# Substitutions in a minibinder against a pyrimidine 5'-nucleotidase

The starting design was an 85-residue, three-helix minibinder set against a pyrimidine 5'-nucleotidase from the Terrabacteria group. All structures and binding changes here were computed, reflecting how each variant's predicted interface was rated, and nothing was measured.

Target sequence: MIQHILFDLDNTLYPPSTGLMAAVDRRIARYFARELGLRLPEAEQLRADYCWQYSSCTTGVLRGARLDLDAFLTDVHAIPVEHHLLAPNPALAAMLKQLQLVKWIFTNAPAEYARRVLDALGVMGHFRGIFDIRFLGFVGKPEPAAYERVLAAIGARGEECAMVEDSVANLAPAAALGMTTVLVTAGGGVPEPWVDVTASDLSELPAVLNSVVRTQTPLALDRVGTST

Starting binder: MTEEEREELEEVLRRAERVLKFVSPDDKDTVEALEIIRDMARKALESGSDEDYERFRILYAINMKFVESGGSKKYLNKIREFARQ

In silico complex, binder last:
């Protein structure tokens, strides 16, 4: 039975059309230009190539870049405009209230940034906690260890959790641990076999989860009179 | 080999080389996947053959599954096996 739901933050709780992640991406390119001694067009090309080989730029930096990760994450998320790019979202708040599950944030971003985003959306109070990149020890999604650390902190099995993501790559380790996987396709992800359900936006989430939970209703083993 | 196919090979070669220049050597799986794709793209460019281009296309597709799976060993092993053929 699902008792916990883990939400990705960026491009999941808000759509890419807000421009917030585009602003983060521009800061990533400027960070590369400064720290690697590149001209800005070259730095942007490197950023795009990391996205190409790592499924996201942040994943590429966390896993494969030779940078000071704490300095990098602090700089690129120091975007003072999230309140100008985001607005309170009462429909999101109402949807979250419908979910009678313990709700968590599971993000490769720093918690300070995550709190500002959640505050700007008006949904901070719906979440029990934030598992951020520092809690994860800079070993983020899609590394299996990140998911294991989160499950241990919750005190739950994978089968007791759903995970909501815009990234197909970030759902693969969740599925491997038995989590129910939900892809939010507004983020542009294309489903793979390890995606249990898709939602075009978060308003569909209660209905989508009800369809999966109903198919997972446990059998009453004490009442099954097996002839074997 | 068409001009579009050659341009594709050159682009993938450039992308692989750019990431390899900056990637941490500790990310051994990504380094290996990129070296294999780089080498296949280079071989196809040098030979100009339709056979090498088709092998590159298959390898590229497996690499995209490697990326989409979050870097799974399953797809890394498929990259390795295909490259040995």
């Amino acid at each position: 039975m699902i008792q916990h739901i883990l939400f990705d933050l960026d491009n999941t709780l808000y759509p890419p059309s807000t421009g917030l992640m585009a602003a983060v991406d521009r800061r990533i390119a400027r960070y590369f230009a400064r720290e690697l001694g590149l001209r800005l067009p070259e730095a942007e090309q490197l950023r795009a190539d990391y996205c190409w080989q790592y499924s996201s730029c942040t994943t590429g930096v966390l896993r494969g870049a030779r940078l000071d990760l704490d300095a990098f994450l602090t700089d690129v998320h120091a975007i003072p405009v999230e309140h100008h790019l985001l607005a309170p979202n009462p429909a999101l708040a109402a949807m979250l209230k419908q979910l009678q599950l313990v709700k968590w944030i599971f993000t490769n971003a720093p918690a300070e940034y995550a709190r500002r985003v959640l505050d700007a959306l008006g949904v901070m109070g719906h979440f029990r906690g934030i598992f951020d990149i520092r809690f994860l020890g800079f070993v983020g999604k899609p590394e299996p260890a990140a998911y294991e650390r989160v499950l241990a902190a919750i005190g739950a099995r994978g089968e007791e959790c759903a995970m909501v993501e815009d990234s197909v790559a970030n759902l693969a380790p969740a599925a491997a641990l038995g989590m129910t996987t939900v892809l939010v396709t507004a983020g542009g992800g294309v489903p793979e076999p390890w995606v249990d359900v898709t939602a075009s936006d978060l308003s569909e989430l209660p209905a989508v989860l009800n369809s999966v939970v109903r198919t997972q209703t446990p059998l009453a083993l004490d009442r099954v009179g097996t002839s074997t | 080999m068409t001009e579009e196919e050659r341009e594709e090979l050159e682009e993938v070669l450039r992308r692989a080389e750019r990431v390899l220049k900056f990637v941490s050597p500790d990310d051994k799986d990504t380094v290996e996947a990129l070296e294999i794709i780089r080498d296949m793209a280079r071989k196809a460019l040098e030979s100009g053959s339709d056979e090498d281009y088709e092998r590159f296309r298959i390898l590229y597709a497996i690499n995209m599954k490697f990326v989409e799976s979050g870097g799974s060993k399953k797809y890394l092993n498929k990259i390795r096996e295909f490259a040995r053929q």

The binder's first helix lay along the target helix bearing Asp49 and Trp52, and the following loop ran past target Gly64. The second and third helices met target Trp52, Gln53 and Tyr54, with the third also reaching Glu192. Each mutant was made from the best design so far, the incumbent, and compared with it.

## 1. Val23Ile

Binder Val23, in the loop after the first helix, rested against target Gly64. With isoleucine there, the modelled interface improved, and this mutant became the incumbent. Ile23 kept that contact and also reached target Tyr54, so its extra carbon probably filled a little space beside the ring.

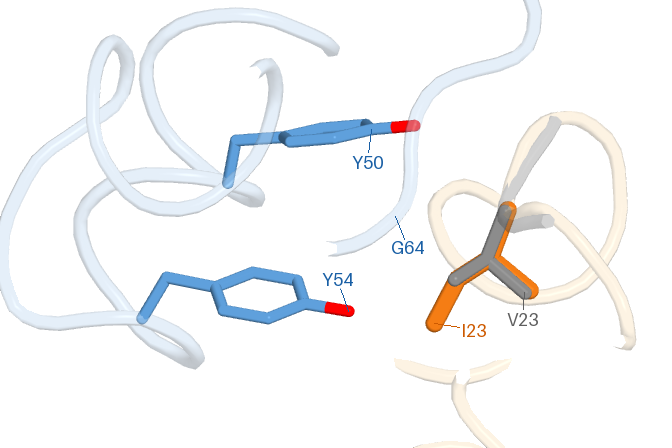
Val23Ile near target Tyr50, Tyr54 and Gly64, with the old side chain gray, the new one orange and target residues blue. In every panel, a dashed line is a polar contact in that particular model; the text counts only contacts that most of the models share.

## 2. Leu34Met

In the binder's second helix, Leu34 packed against target Trp52 and Gln53. Methionine made the modelled interface deteriorate sharply. It touched the same two residues, and small shifts elsewhere offered no clear explanation. Perhaps leucine's branched shape fitted better than a flexible, unbranched chain.

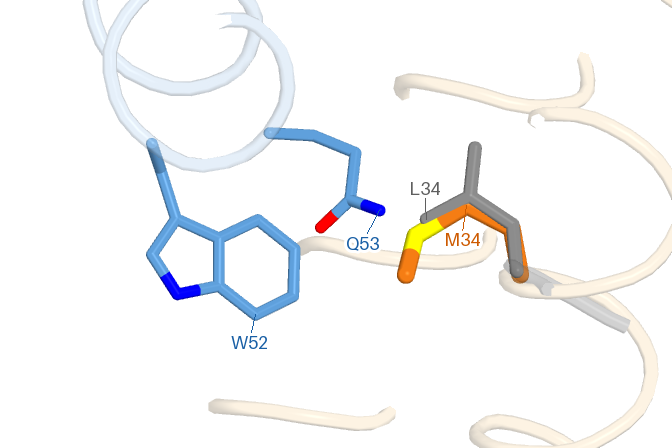
Leu34Met beside target Trp52 and Gln53.

## 3. Arg15Val

Arg15, on the binder's first helix, formed a salt bridge with target Asp49, hydrogen-bonded to the Ala48 backbone and lay against Asp49 and Trp52. The modelled interface deteriorated greatly with valine, and the complex could not be placed reliably. A short, uncharged side chain presumably could not replace arginine's reach and polar bonds.

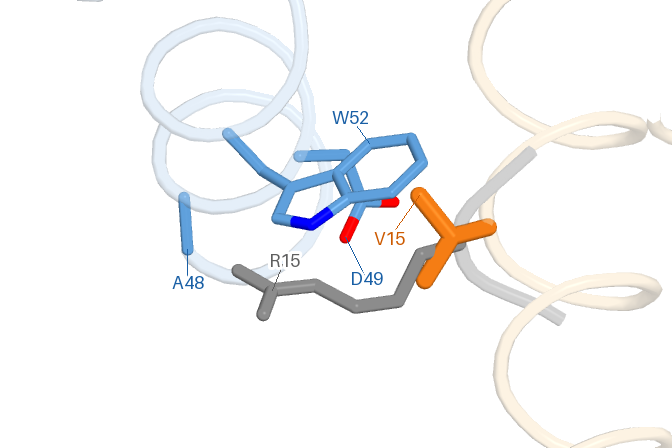
Arg15Val with target Ala48, Asp49 and Trp52.

## 4. Ala16Glu

The neighbouring binder residue, Ala16, only grazed target Trp52. Substituting glutamate caused a large deterioration in the modelled interface and left the binder's placement uncertain. There may have been too little room, or too little water, for a larger, charged group.

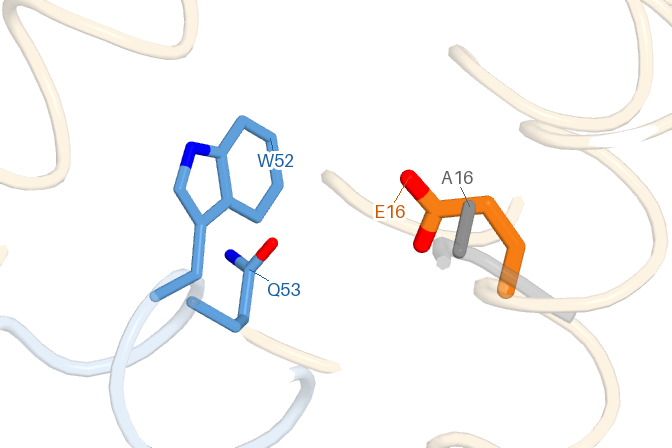
Ala16Glu near target Trp52 and Gln53.

## 5. Glu68Pro

Late in the binder's third helix, Glu68 touched target Trp194 and sat near the like charge of Glu192. On changing it to proline, the modelled interface deteriorated markedly. Pro68 made a backbone hydrogen bond with target Ala169, while binder Met64 lost contact with Trp52. Proline lacks the amide hydrogen that a helix uses, so distortion probably outweighed any relief from charge repulsion.

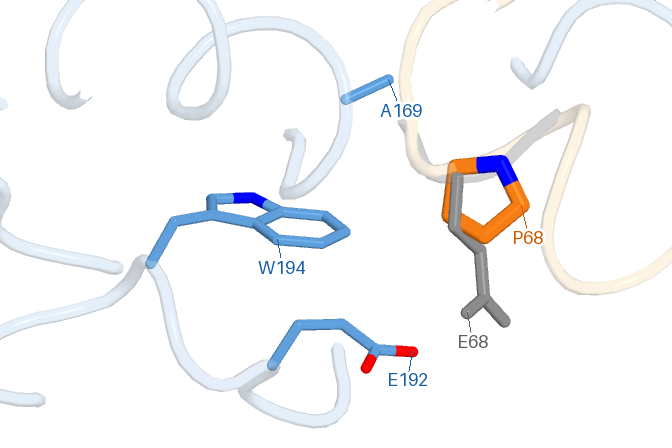
Glu68Pro with target Ala169, Glu192 and Trp194.

## 6. Val12Ala

Binder Val12 leaned on target Trp52 from the first helix. Trimming it to alanine led the modelled interface to deteriorate steeply. Ala12 had no consistent contact with the target, suggesting that valine's two methyl groups supplied important nonpolar cover for the tryptophan.

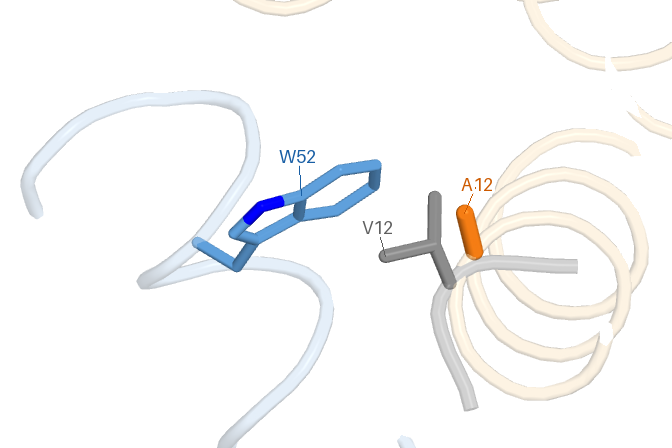
Val12Ala next to target Trp52.

## 7. Leu34Ala

This substitution shortened the binder leucine that lay against target Trp52 and Gln53. The modelled interface deteriorated severely, and no dependable arrangement of the complex emerged. Alanine probably left a gap where leucine's shape had fitted.

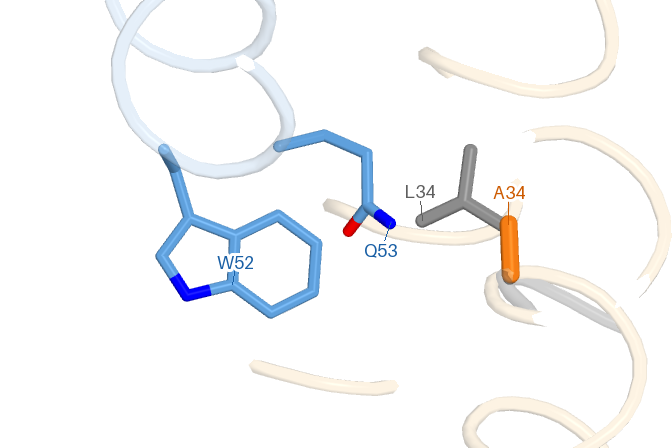
Leu34Ala with target Trp52 and Gln53.

## 8. Arg18Asp

Binder Arg18, on the first helix, touched target Gln45, Leu46 and Asp49 and formed a salt bridge with the last. Reversing its charge left the modelled interface essentially unchanged, and the incumbent stayed. Asp18 touched Leu46 and Asp49, putting two negative charges close together. However, binder Arg14 now paired with Asp49 and touched Gln45, which may have compensated.

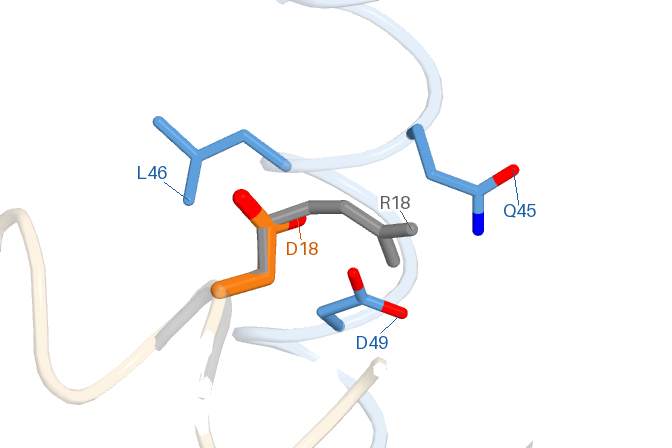
Arg18Asp alongside target Gln45, Leu46 and Asp49.

## 9. Met64Arg

From the binder's third helix, Met64 packed against target Trp52. Arginine improved the modelled interface and was carried forward with Ile23. Arg64 preserved the packing and added hydrogen bonds to the target's Trp52 backbone and to Gln53, although binder Asn63 lost its own bond to Gln53. A long stem with a hydrogen-donating tip seemed to suit this partly aromatic, partly polar spot.

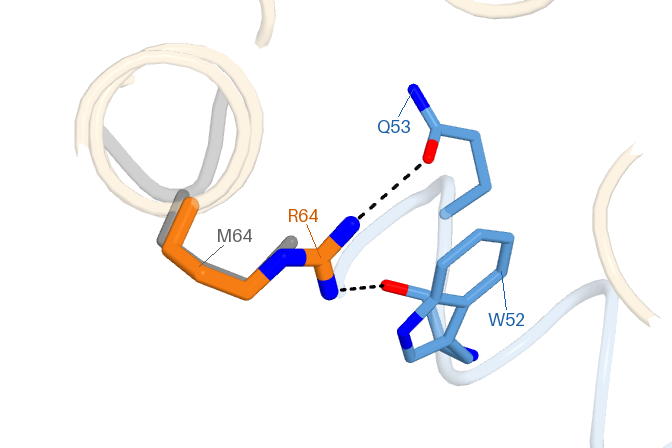
Met64Arg beside target Trp52 and Gln53.

## 10. Arg18Tyr

Here tyrosine replaced binder Arg18, which touched target Gln45 and Leu46 and paired with Asp49. The modelled interface held about level, so the substitution was not kept. Tyr18 retained the packing and hydrogen-bonded to the backbone of target Glu42. Binder Arg14 again took up the salt bridge with Asp49, a likely reason why this position tolerated such different residues.

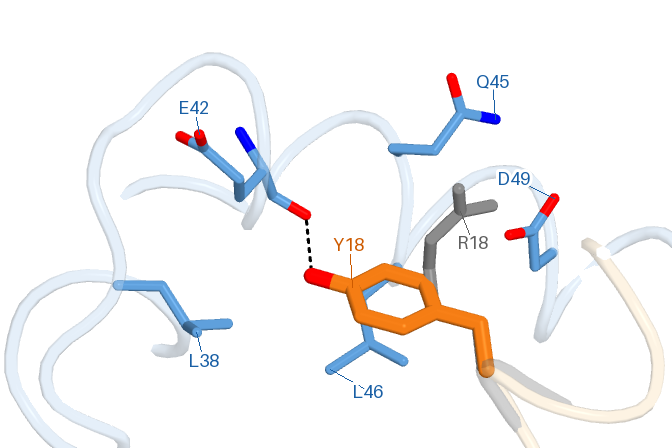
Arg18Tyr among target Leu38, Glu42, Gln45, Leu46 and Asp49.

## 11. Leu34Lys

Lysine was next placed where binder Leu34 met target Trp52 and Gln53. A major deterioration of the modelled interface followed, with no trustworthy placement of the binder. Sheltering a charge from water may have been costly, but since uncharged methionine and alanine also fared poorly, the common factor was probably the loss of leucine's shape.

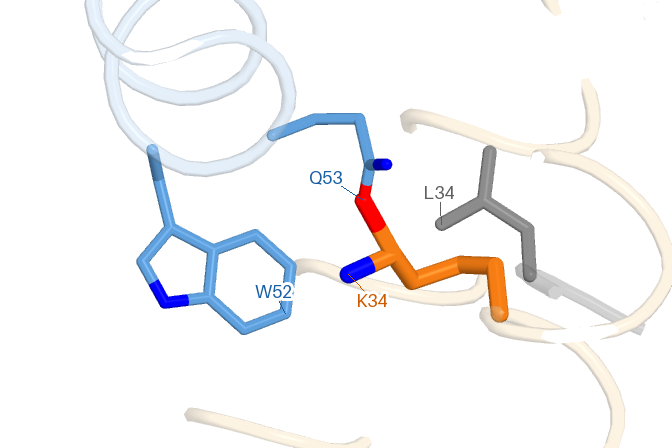
Leu34Lys near target Trp52 and Gln53.

## 12. Lys65Tyr

Binder Lys65, on the third helix, formed a salt bridge with target Glu192. With tyrosine, the modelled interface deteriorated, though less than for the earlier losses. Tyr65 still touched Glu192 but could not pair with its charge, suggesting that the attraction mattered more than contact alone.

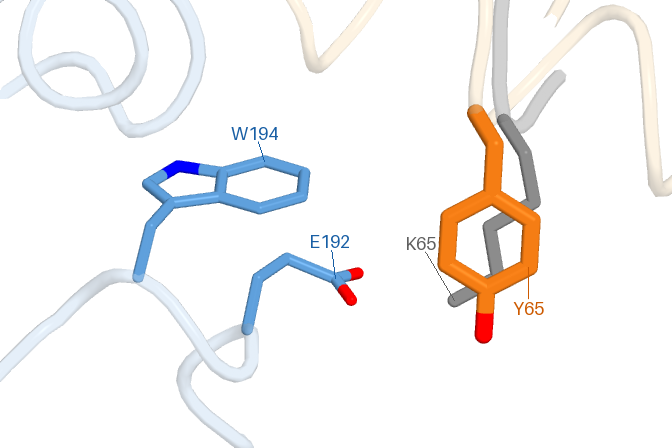
Lys65Tyr with target Glu192 and Trp194.

## 13. Arg64Pro

The incumbent's Arg64 lay against target Trp52 and hydrogen-bonded to its backbone and to Gln53. Under proline the modelled interface deteriorated heavily. Pro64 made no lasting target contact, and binder Val12 also came away from Trp52, although binder Asn63 bonded to Gln53. Both the missing side-chain interactions and a disturbed helix probably contributed.

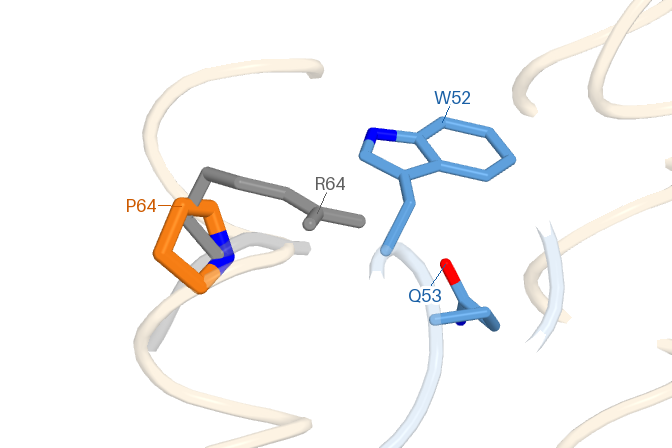
Arg64Pro next to target Trp52 and Gln53.

## 14. Arg15Leu

Leucine took the place of binder Arg15, which engaged the target's Ala48 backbone, Asp49 and Trp52. The modelled interface deteriorated by a wide margin. The binder shifted, with Leu15 now touching target Gln45, Leu46 and Tyr50, while binder Val12 left Trp52 and Ile23 left Gly64. Arginine's polar bonds may have been holding the first helix in register.

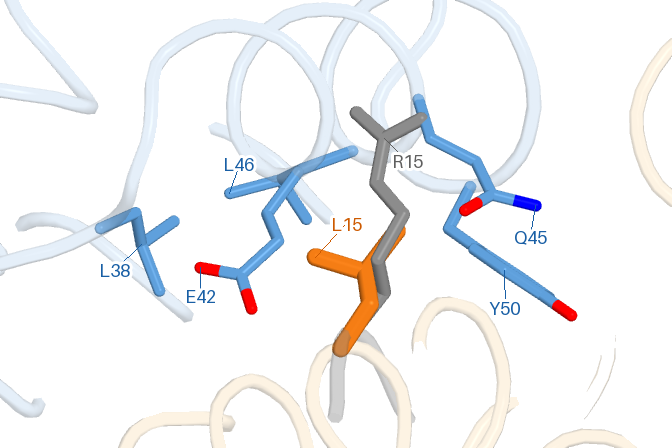
Arg15Leu, with the old binder superimposed on the new pose, near target Leu38, Glu42, Gln45, Leu46 and Tyr50.

## 15. Arg15His

This mutant put histidine at the same binder position, where arginine paired with target Asp49, bonded to the Ala48 backbone and touched Trp52. The modelled interface again deteriorated strongly. His15 touched Asp49 and Trp52 and hydrogen-bonded to Asp49, but the salt bridge and backbone bond were gone, as was the bond from binder Arg64 to target Gln53. Polarity apparently was not enough without arginine's length and charge.

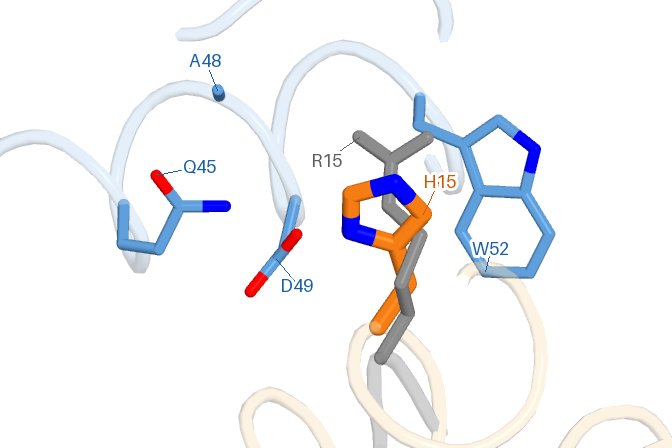
Arg15His with target Gln45, Ala48, Asp49 and Trp52.

## 16. Glu68Lys

In the incumbent, binder Glu68 made a backbone hydrogen bond with target Ala169 and still sat near the negative Glu192. The modelled interface improved with lysine, and the substitution was kept. Lys68 retained the backbone bond, packed against target Val168 and formed a salt bridge with Glu192. It probably turned repulsion into attraction while, unlike proline, remaining compatible with the helix.

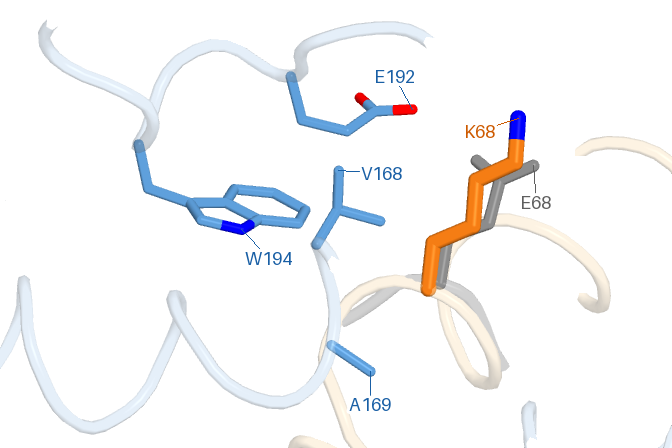
Glu68Lys among target Val168, Ala169, Glu192 and Trp194.

## The final design

The best design overall carried Val23Ile, Met64Arg and Glu68Lys. Its modelled interface was confidently predicted and greatly improved over the start.

Final binder: MTEEEREELEEVLRRAERVLKFISPDDKDTVEALEIIRDMARKALESGSDEDYERFRILYAINRKFVKSGGSKKYLNKIREFARQ

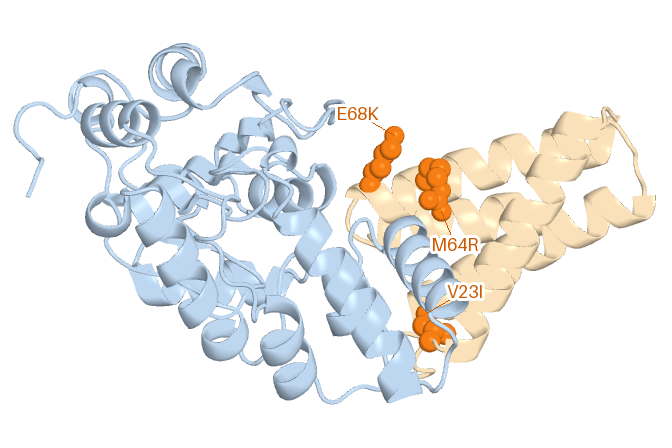
The whole final complex, with the target pale blue, the binder pale orange and the side chains that differ from the start as orange spheres.

## What this target wants from a binder

The predictions favored close, well-shaped packing around target Trp52, supplied by binder Val12 and Leu34, with a small Ala16 alongside. Arg64 added hydrogen bonds to that packing, and Ile23 extended nonpolar contact to target Tyr54. Binder Phe22, against target Leu36, Leu38 and Leu46, and Tyr60, against Trp52, also belonged to the interface but were never varied.

The predictions also favored long, positive side chains facing the target's acids: binder Arg15 at Asp49, and Lys65 and Lys68 at Glu192. Binder position 18 was forgiving, possibly because Arg14 could stand in.

On this computed evidence, the things to avoid were replacing binder Arg15 or Leu34, shrinking Val12, putting glutamate at position 16, placing proline at 64 or 68 in the third helix, and presenting a negative charge to target Glu192.